# Reading an antibody interface on olivetolic acid cyclase

A proline near the start of a helix sits at the centre of this site on olivetolic acid cyclase from Cannabis sativa. The binder is an antibody Fv, and both its chains reach that proline.

Target: MAVKHLIVLKFKDEITEAQKEEFFKTYVNLVNIIPAMKDVYWGKDVTQKNKEEGYTHIVEVTFESVETIQDYIIHPAHVGFGDVYRSFWEKLLIFDYTPRK

Starting design: VH: QVQLVESGGGVVRPGRSLRLSCAASGFTLSDYLMNWVRQAPGKGLEWVAYISSYYNITYYRDSVKGRFTISRDDSKNTLYLQMNSLRTEDTAVYYCARITFLVDSDGLLIPLLLVWGLGTTVTVSS VL: DIVMTQSPLSLSVTPGEPASISCRSSQSLSGKNGIVLLDWYLQKPGHSPQLLIYLGSNRLSGVPDRFSGSGSGTEYTLKISRVEAEDVGVYYCMQNLYLPFTFGQGTKLEIK

Here is the predicted structure of the unmutated complex.
């Protein structure tokens, strides 16, 4: 796959585990709506080696190219996800890269 | 009691500019993805542009890109469409419209164009 | 741009009889796992458009059950099982899978 889009996030303290599950269920479903998104995975940090940074979860999305990331960014469903869920996260770190060996 | 009211339409010659306004009441406009949709006389609906609440992401149909600018003024709760270099094919009734996003029990995010303004008429003729 | 083609463009129906409106897209509107990103609108005379059907087949709250939507891929249909006088207006399909969003050219429904 050509480009990996990583979202590393920290939820606000008041967000419950049920709300986090809703968040990820809804995000993952974007793959069914936004043609540019090829695969979505998410998970919780299992080793916690950088626990003091506060980030707890990661999302990984696969895109065919940098150009298709722009299609995703401007897509109303992605924009709408932000509108609904932006109050859930305290901070995000976003990385887009082309995998290399 | 949610309402959208457009204004600023009129008759102009090709090449001129016009600015449309859409006053929102009953909700905070900057919290929603907002759109302009137009309808030429005797023709169907044509989506024109949107602006997001989050990061002010904008998108335009190709035929207006570079000529039209969507924007908003949060202090006035008002959406704008600045239309430059107007052409006769831009003649239409212009609607502003609000998308409402619903999340169903399966986690599906559903964009719905539920709230439409009354429309304002733009006529571009020589 | 995705071209949405409606047929017929005009339809005259006796009250109580069924009506059927078709919408063809230039590309498939079926998302992954079969989700259909097509909406149906009604614009009554002198009014702004109003949403009837979303995601191909889901009726918006308050829309009578005589309206039904179906289809997949490139072919979609709106059916009215028994047309009533209040159903008069222009019907539009709209796709919201690809940018820019595009509408069909409309189907005018009239009562005989």
């Amino acid at each position: 796959m050509a480009v990996k889009h990583l979202i590393v996030l920290k939820f606000k303290d008041e967000i419950t585990e049920a709300q986090k599950e809703e968040f990820f269920k809804t995000y993952v479903n974007l793959v069914n709506i936004i043609p540019a998104m090829k695969d979505v995975y998410w998970g919780k940090d299992v080793t916690q080696k950088n626990k003091e940074e506060g980030y707890t979860h990661i999302v990984e999305v696969t895109f065919e190219s940098v150009e298709t990331i722009q299609d995703y960014i401007i897509h109303p469903a992605h924009v709408g996800f932000g509108d609904v869920y932006r109050s859930f996260w305290e901070k995000l770190l976003i990385f887009d890269y082309t995998p290399r060996k | 009691q949610v309402q959208l009211v457009e204004s600023g339409g009129g008759v102009v010659r090709p090449g001129r500019s016009l600015r449309l306004s859409c006053a929102a009441s009953g909700f905070t406009l900057s919290d929603y993805l907002m759109n302009w949709v137009r309808q030429a006389p005797g023709k169907g609906l044509e989506w024109v542009a949107y602006i997001s609440s989050y990061y002010n992401i904008t998108y335009y149909r190709d035929s207006v890109k570079g000529r039209f600018t969507i924007s908003r003024d949060d202090s006035k709760n008002t959406l704008y469409l600045q239309m430059n270099s107007l052409r006769t094919e831009d003649t239409a009734v212009y609607y502003c419209a609000r998308i409402t996003f619903l999340v169903d029990s399966d986690g599906l995010l559903i964009p719905l164009l539920l709230v439409w303004g009354l429309g304002t008429t733009v006529t571009v003729s020589s | 741009d995705i071209v949405m083609t409606q047929s017929p463009l005009s339809l005259s129906v006796t009250p109580g009889e069924p009506a059927s409106i078709s919408c063809r897209s230039s590309q498939s509107l079926s998302g992954k796992n079969g989700i259909v990103l097509l909406d149906w609108y009604l614009q009554k005379p002198g009014h702004s458009p109003q949403l009837l059907i979303y995601l191909g087949s889901n009726r918006l709250s308050g829309v009578p059950d005589r309206f039904s939507g179906s289809g997949s891929g490139t072919e979609y249909t709106l059916k009215i099982s028994r047309v009533e006088a209040e159903d008069v207006g222009v019907y539009y399909c709209m796709q919201n899978l690809y940018l820019p969003f595009t509408f069909g050219q409309g189907t005018k429904l009239e009562i005989k």

H: and L: mark the binder's heavy and light chains, and target residues carry no prefix. Numbering is sequential along each chain. Every verdict on binding is a prediction, with structures and outcomes both computed rather than measured. Each variant is built on and compared with the working design, the best so far.

## Variant 1

Could H:Asp106 to Asn, L:Lys32 to Arg and L:Tyr98 to Arg tighten the hold on the target? No, the predicted hold stays similar.

H:Asn106 keeps the hydrogen bond to Asn29, which uses the binder's backbone. L:Arg32 adds bonds to the target's backbone but approaches the positive Lys38, while L:Arg98 leaves Pro35. Gains and losses may cancel.

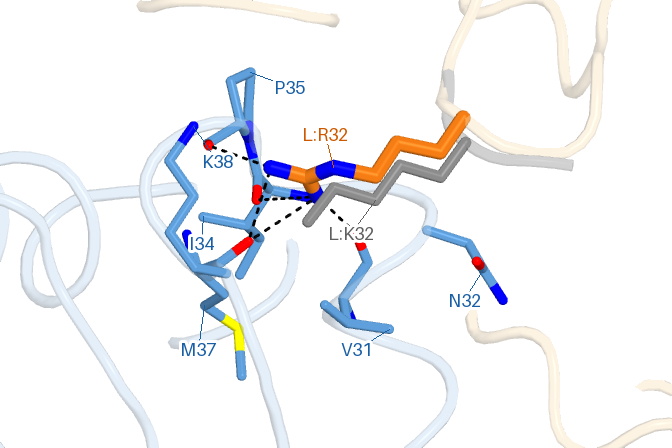
L:Lys32 to Arg near Val31, Pro35 and Lys38, with the old side chain gray, the new orange and the target blue. Each close-up shows one of several predicted models, with close polar atoms joined by dashes; only those that persist from model to model count as bonds in the text.

## Variant 2

Is the variant with H:Tyr59 to Leu, L:Lys32 to Tyr and L:Leu37 to Phe a downgrade? Yes, a predicted downgrade.

H:Leu59 only grazes Ile74, where the tyrosine ring rests. L:Tyr32 gives up lysine's contact with Val31 and its bond to the Met37 backbone. Either loss could matter, whereas L:Phe37 still meets Ile33.

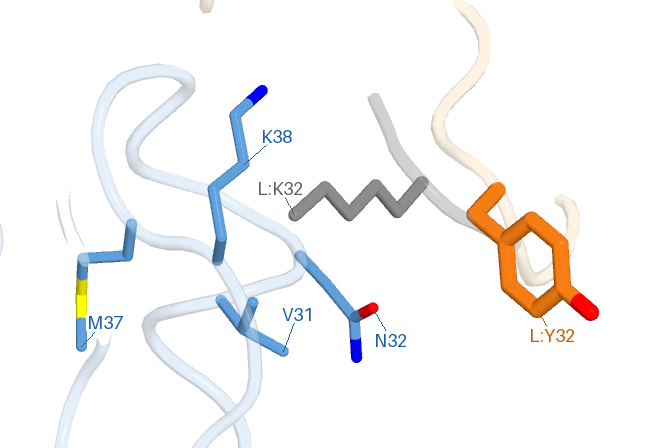
L:Lys32 to Tyr beside Val31, Asn32 and Met37.

## Variant 3

What do H:Phe101 to Leu, H:Leu109 to Trp and L:Leu99 to Trp mean for target engagement? Weaker engagement is predicted.

In CDR-H3, H:Leu101 keeps Gly80 but loses Pro76, and bulky H:Trp109 trades Ala77 and Gly80 for Val84 and Tyr85. L:Trp99 exchanges Ile74 for His75. The fit over the helix's small residues probably suffers.

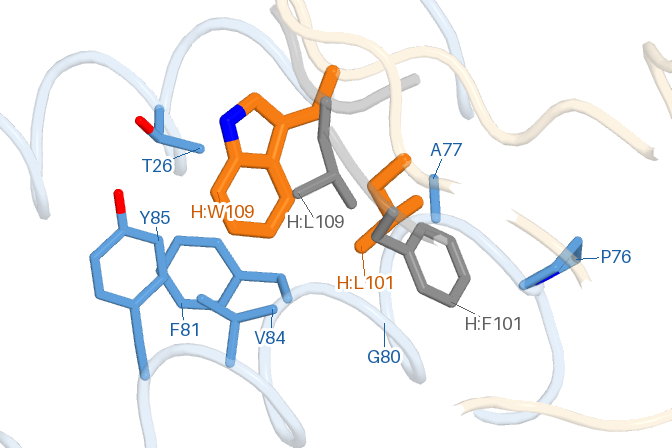
H:Leu109 to Trp and H:Phe101 to Leu around Pro76, Gly80 and Phe81.

## Variant 4

Would H:Ser52 to Thr and L:Asn33 to Lys make the binder better? Probably not; modelled binding looks unchanged.

Threonine, still fairly small, sits against Val79 as serine does. L:Lys33 loosens the contact with Asn32 at no evident net cost.

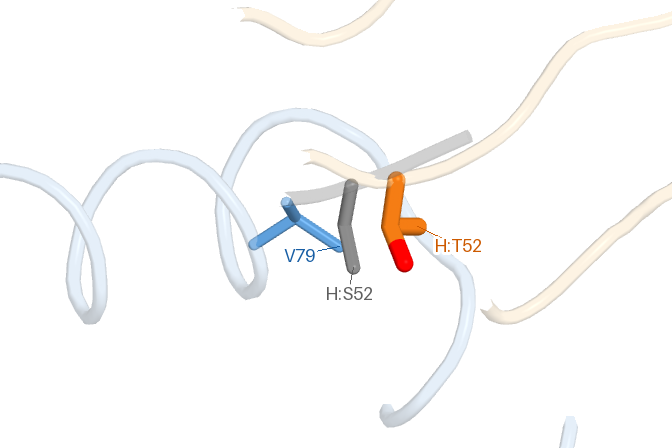
H:Ser52 to Thr next to Val79.

## Variant 5

Do H:Tyr32 to His and H:Tyr50 to Glu make a gain-of-binding variant? No, it is predicted to lose binding.

H:Tyr32 only brushes Asp83, but H:Tyr50 covers Pro76 and bonds to the Ile74 backbone. A carboxylate may suit that nonpolar patch poorly. The variant cannot be placed reliably on the target, however, so its contacts are unknown.

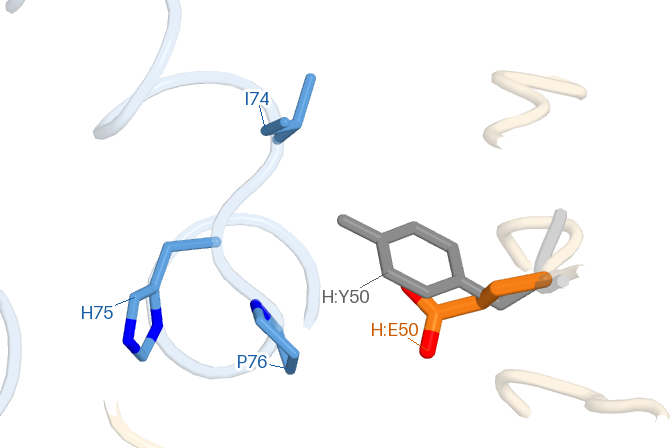
H:Tyr50 to Glu with Ile74, His75 and Pro76.

## Variant 6

Would H:Tyr54 to Phe and L:Phe101 to Ile disrupt binding? No, predicted binding looks undisturbed.

H:Phe54 stays on Arg86 and swaps Trp89 for Gly82 and Asp83, suggesting that a ring suffices here. L:Ile101 drops away from Pro76, so this light-chain contact appears dispensable.

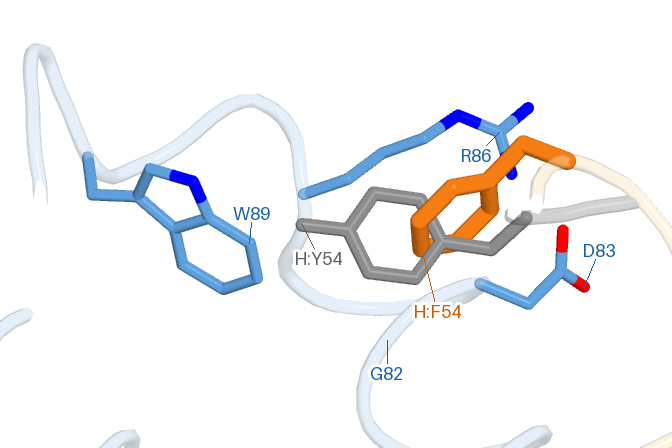
H:Tyr54 to Phe among Gly82, Asp83, Arg86 and Trp89.

## Variant 7

Could H:Asp106 to Ser, H:Gly107 to Asn and L:Lys32 to Arg give a tighter hold? Yes, the computed hold is tighter, and all three enter the working design.

Both heavy-chain positions retain their backbone bonds to Asn29. Unlike glycine, H:Asn107 has a side chain to lay against Lys25 and Thr26, and it hydrogen-bonds to Thr26. L:Arg32 keeps Val31 and Asn32 but lacks the Met37 bond. The added contacts may help, though no mutation is tested alone.

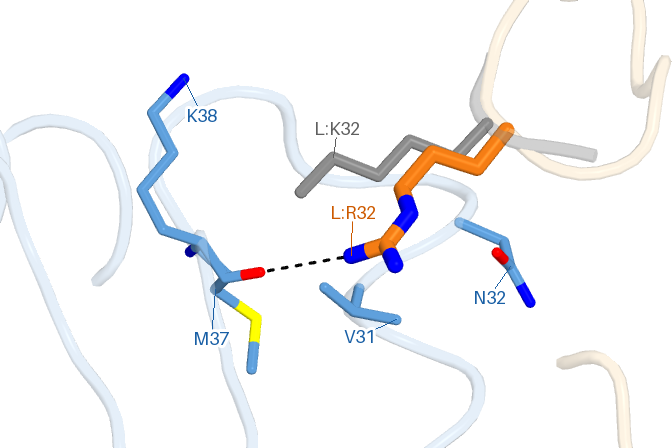
L:Lys32 to Arg near Val31, Asn32 and Met37.

## Variant 8

Should H:Leu33 to Trp, H:Tyr59 to Asn and L:Tyr98 to Met count as a downgrade? Yes, a large predicted downgrade.

H:Asn59 scarcely reaches Ile74, and L:Met98 loses Pro35. H:Trp33 still meets Pro76 and Val79, but its bulk may displace neighbours: H:Tyr50 comes off Pro76, H:Ser52 off Val79 and H:Ile57 off Ile74.

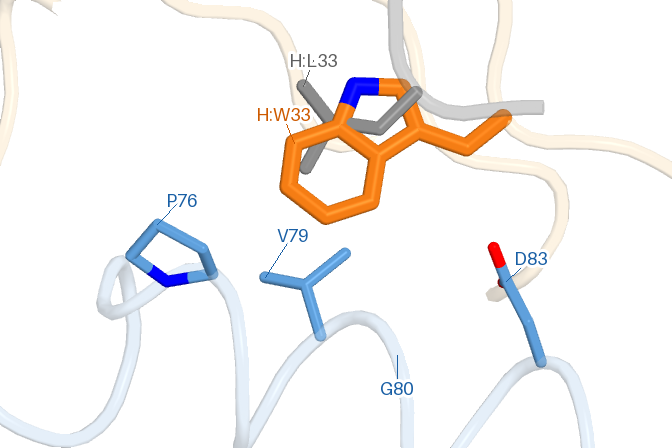
H:Leu33 to Trp by Pro76, Val79 and Gly80.

## Variant 9

How do H:Thr100 to Asn and H:Leu102 to Tyr affect engagement? Stronger engagement is expected, and both are carried forward.

Neither CDR-H3 position touches the target consistently, before or after, so direct contacts do not explain the gain. Elsewhere, H:Ile57 reaches Val79, and L:Leu99 and L:Phe101 reach His75, perhaps through a change in loop shape.

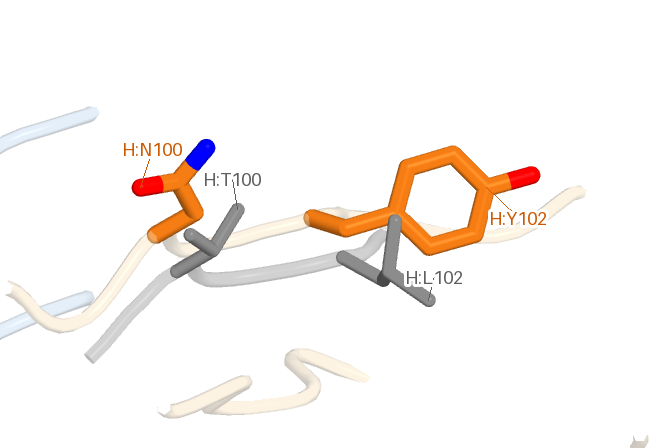
H:Thr100 to Asn and H:Leu102 to Tyr, with no target residue near enough to show.

## Variant 10

Would H:Tyr50 to Trp and H:Ser53 to His improve the binder? Probably not; it looks worse in the prediction.

H:Trp50 keeps Pro76 but loses the bond to the Ile74 backbone. H:Ser53 hydrogen-bonds to Asp83 and Arg86, which histidine merely skims. That charged pair may prefer a compact hydroxyl.

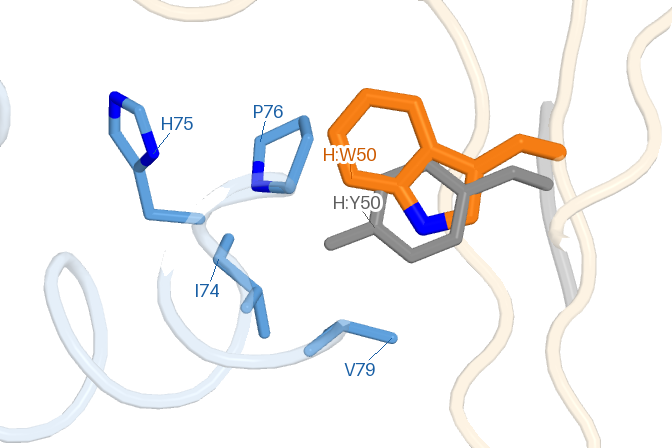
H:Tyr50 to Trp beside Ile74, Pro76 and Val79.

## Variant 11

Do H:Ser30 to Gly, L:Ile35 to Val and L:Asn96 to Phe bring a gain in binding? No, the predicted effect is neutral.

H:Gly30, like serine, has no stable partner, and L:Phe96 grazes His75 as asparagine does. The shorter L:Val35 loses Asn32, apparently a contact the binder can spare.

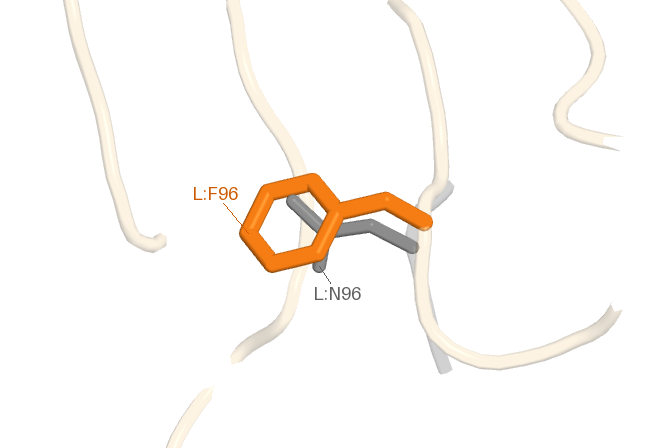
L:Asn96 to Phe, with no target residue close enough to draw.

## Variant 12

Would H:Leu33 to Val, H:Tyr50 to Met and L:Leu37 to Met disrupt binding? No, modelled binding looks undisturbed.

L:Met37 preserves the nonpolar contact with Ile33. Both heavy-chain replacements withdraw from Pro76, and the Ile74 backbone bond disappears. A salt bridge gained between H:Asp31 and Arg86 may help compensate.

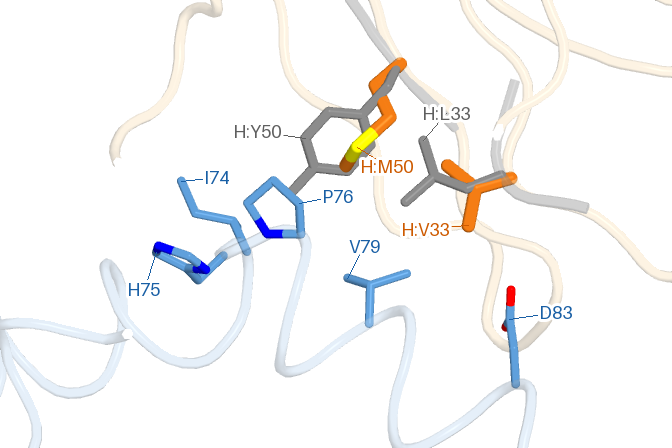
H:Tyr50 to Met and H:Leu33 to Val around Ile74, Pro76 and Val79.

## Variant 13

Could H:Tyr50 to Ile and H:Phe101 to Met tighten the hold? No, the predicted hold is looser.

H:Ile50 loses the Ile74 bond and hardly meets Pro76, while H:Met101 retains only Gly80. Since variant 12 tolerates losing H:Tyr50, taking the H:Phe101 ring off Pro76 is the likelier cause.

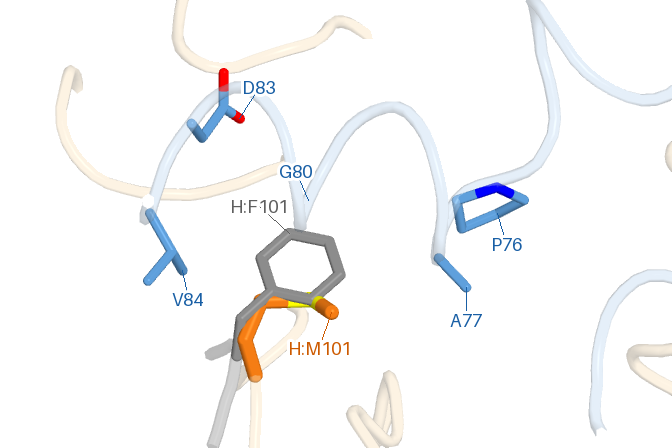
H:Phe101 to Met near Pro76, Ala77 and Gly80.

## Variant 14

Are H:Asn107 to Gly, L:Asn33 to Lys and L:Ile35 to Thr a step down? No, they are predicted to be essentially a lateral move.

Glycine gives up Lys25 and Thr26 but keeps its backbone bond to Asn29, and H:Ser105 regains one to Lys25, possibly offsetting the loss. L:Lys33 touches Asn32 without the former hydrogen bond, and L:Thr35 only brushes it. This cautions against crediting H:Asn107 alone for variant 7.

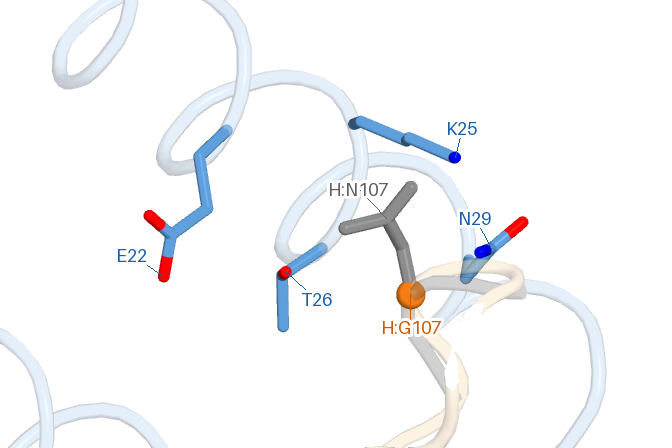
H:Asn107 to Gly beside Lys25, Thr26 and Asn29.

## Variant 15

What happens to engagement with H:Tyr54 to Trp, L:Leu97 to Gln and L:Tyr98 to Val? Probably nothing, according to the prediction.

The larger H:Trp54 spreads from Arg86 onto Gly82, Asp83 and Trp89, and bonds to Asp83. Both light-chain mutations weaken the packing around Pro35, which may cancel that gain.

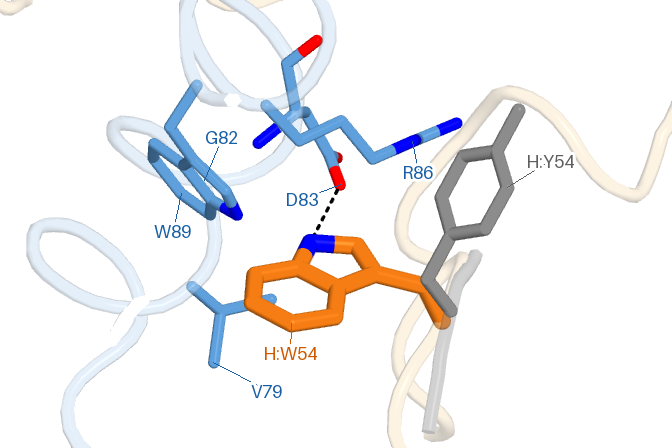
H:Tyr54 to Trp among Gly82, Asp83, Arg86 and Trp89.

## Variant 16

Would H:Ile57 to Leu, H:Phe101 to Arg and L:Tyr98 to Trp make a better binder? Probably not; computed binding is worse.

H:Leu57 keeps Ile74 while trading Val79 for Ile73, and L:Trp98 stays on Pro35. The charged H:Arg101 abandons Pro76 and Gly80 for Asp83 and Val84, again suggesting that this spot favors phenylalanine's nonpolar ring.

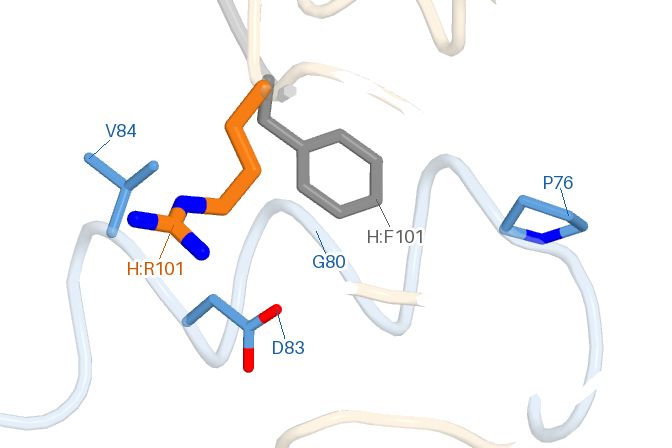
H:Phe101 to Arg with Pro76, Gly80, Asp83 and Val84.

## Variant 17

Is H:Ser52 to Ala with H:Tyr55 to Met and H:Thr58 to Ile a gain-of-binding variant? Yes, it gains predicted binding and becomes the working design.

In CDR-H2, H:Ala52 settles against Val79, which serine by now only grazes. Flexible H:Met55 reaches His78, where tyrosine has no lasting contact, and H:Ile58 remains off the target. Neighbouring H:Tyr54 gains bonds to the His78 and Val79 backbone, so the whole loop may sit better on the helix.

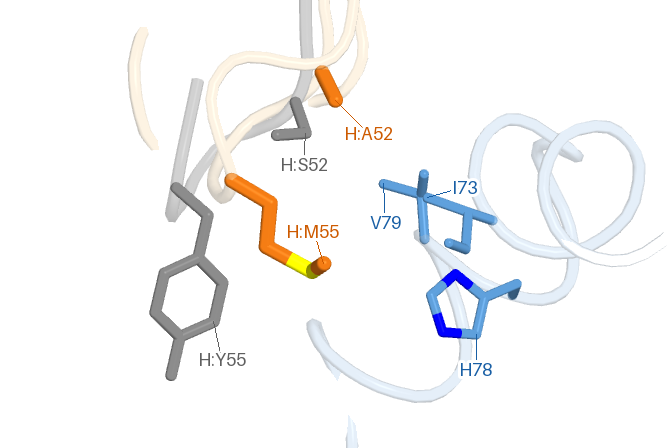
H:Ser52 to Ala and H:Tyr55 to Met near Ile73, His78 and Val79.

## Variant 18

Would H:Ser30 to Gly, H:Leu113 to Met and L:Phe101 to Leu disrupt binding? No, it is expected to be undisturbed.

Neither heavy-chain position has a steady partner on the target, before or after. L:Leu101 loses Pro76 with no apparent penalty, echoing variant 6.

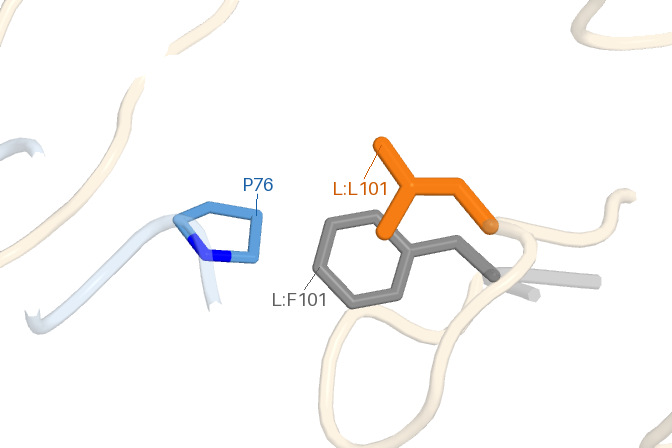
L:Phe101 to Leu next to Pro76.

## Variant 19

Could H:Asp31 to Ser, H:Met55 to Glu and H:Asn107 to Leu give a tighter hold? No, the modelled hold loosens.

H:Ser31 skims Asp83 as aspartate does, and H:Leu107 keeps asparagine's contacts while adding Glu22. H:Glu55 leaves His78, and H:Tyr54 loses its bonds to the His78 and Val79 backbone. An unsettled CDR-H2 is a plausible cause.

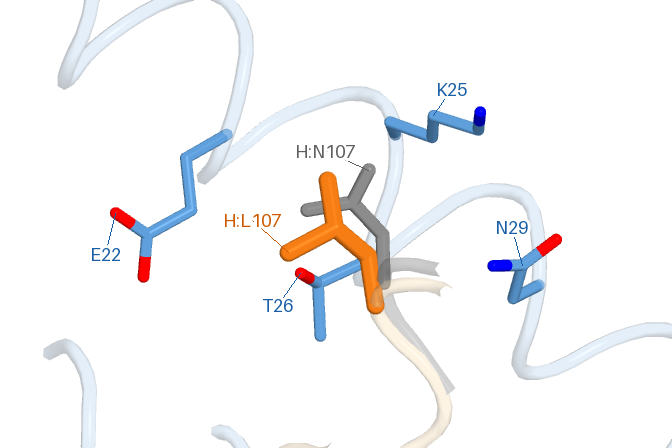
H:Asn107 to Leu beside Glu22, Lys25, Thr26 and Asn29.

## The final design and what the target wants

Variant 17 is the best overall. It carries H:Ser52 to Ala, H:Tyr55 to Met, H:Thr58 to Ile, H:Thr100 to Asn, H:Leu102 to Tyr, H:Asp106 to Ser, H:Gly107 to Asn and L:Lys32 to Arg. Its predicted binding is far better than the starting design's, with moderate confidence in the interface.

Final design: VH: QVQLVESGGGVVRPGRSLRLSCAASGFTLSDYLMNWVRQAPGKGLEWVAYIASYMNIIYYRDSVKGRFTISRDDSKNTLYLQMNSLRTEDTAVYYCARINFYVDSSNLLIPLLLVWGLGTTVTVSS VL: DIVMTQSPLSLSVTPGEPASISCRSSQSLSGRNGIVLLDWYLQKPGHSPQLLIYLGSNRLSGVPDRFSGSGSGTEYTLKISRVEAEDVGVYYCMQNLYLPFTFGQGTKLEIK

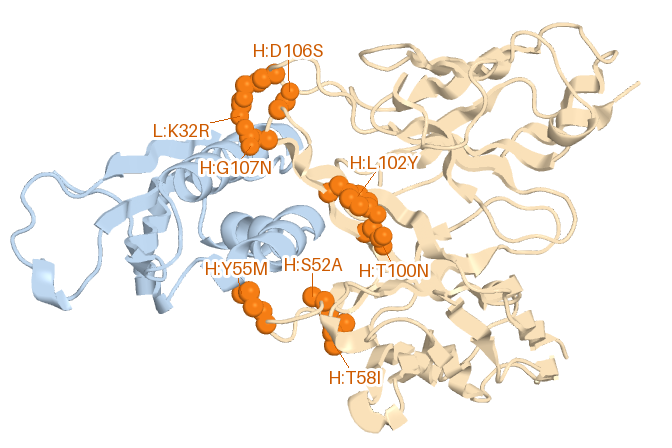
The final complex, with the target pale blue, the binder pale orange and mutated side chains as orange spheres.

Because the mutations come in groups, preferences at single positions are inferences. The predictions favor nonpolar cover over Ile74, Pro76, Val79 and Gly80, especially from the rings of H:Phe101 and H:Tyr59, with H:Leu109 alongside. In CDR-H2 they favor a small H:Ala52, the H:Ser53 hydroxyl at Asp83, an aromatic ring like H:Tyr54 at Arg86, and uncharged H:Met55 at His78. Asn29 is held by the CDR-H3 backbone, which leaves some freedom in the side chains there. The light chain tolerates many changes, including smaller replacements for L:Phe101.

The predictions disfavor variants that replace H:Phe101 or H:Tyr59, add bulk at H:Leu33, H:Ser53 or H:Leu109, or put glutamate in place of H:Tyr50 or H:Met55. H:Tyr50 is safest kept, since methionine is its only replacement here that comes without a predicted loss.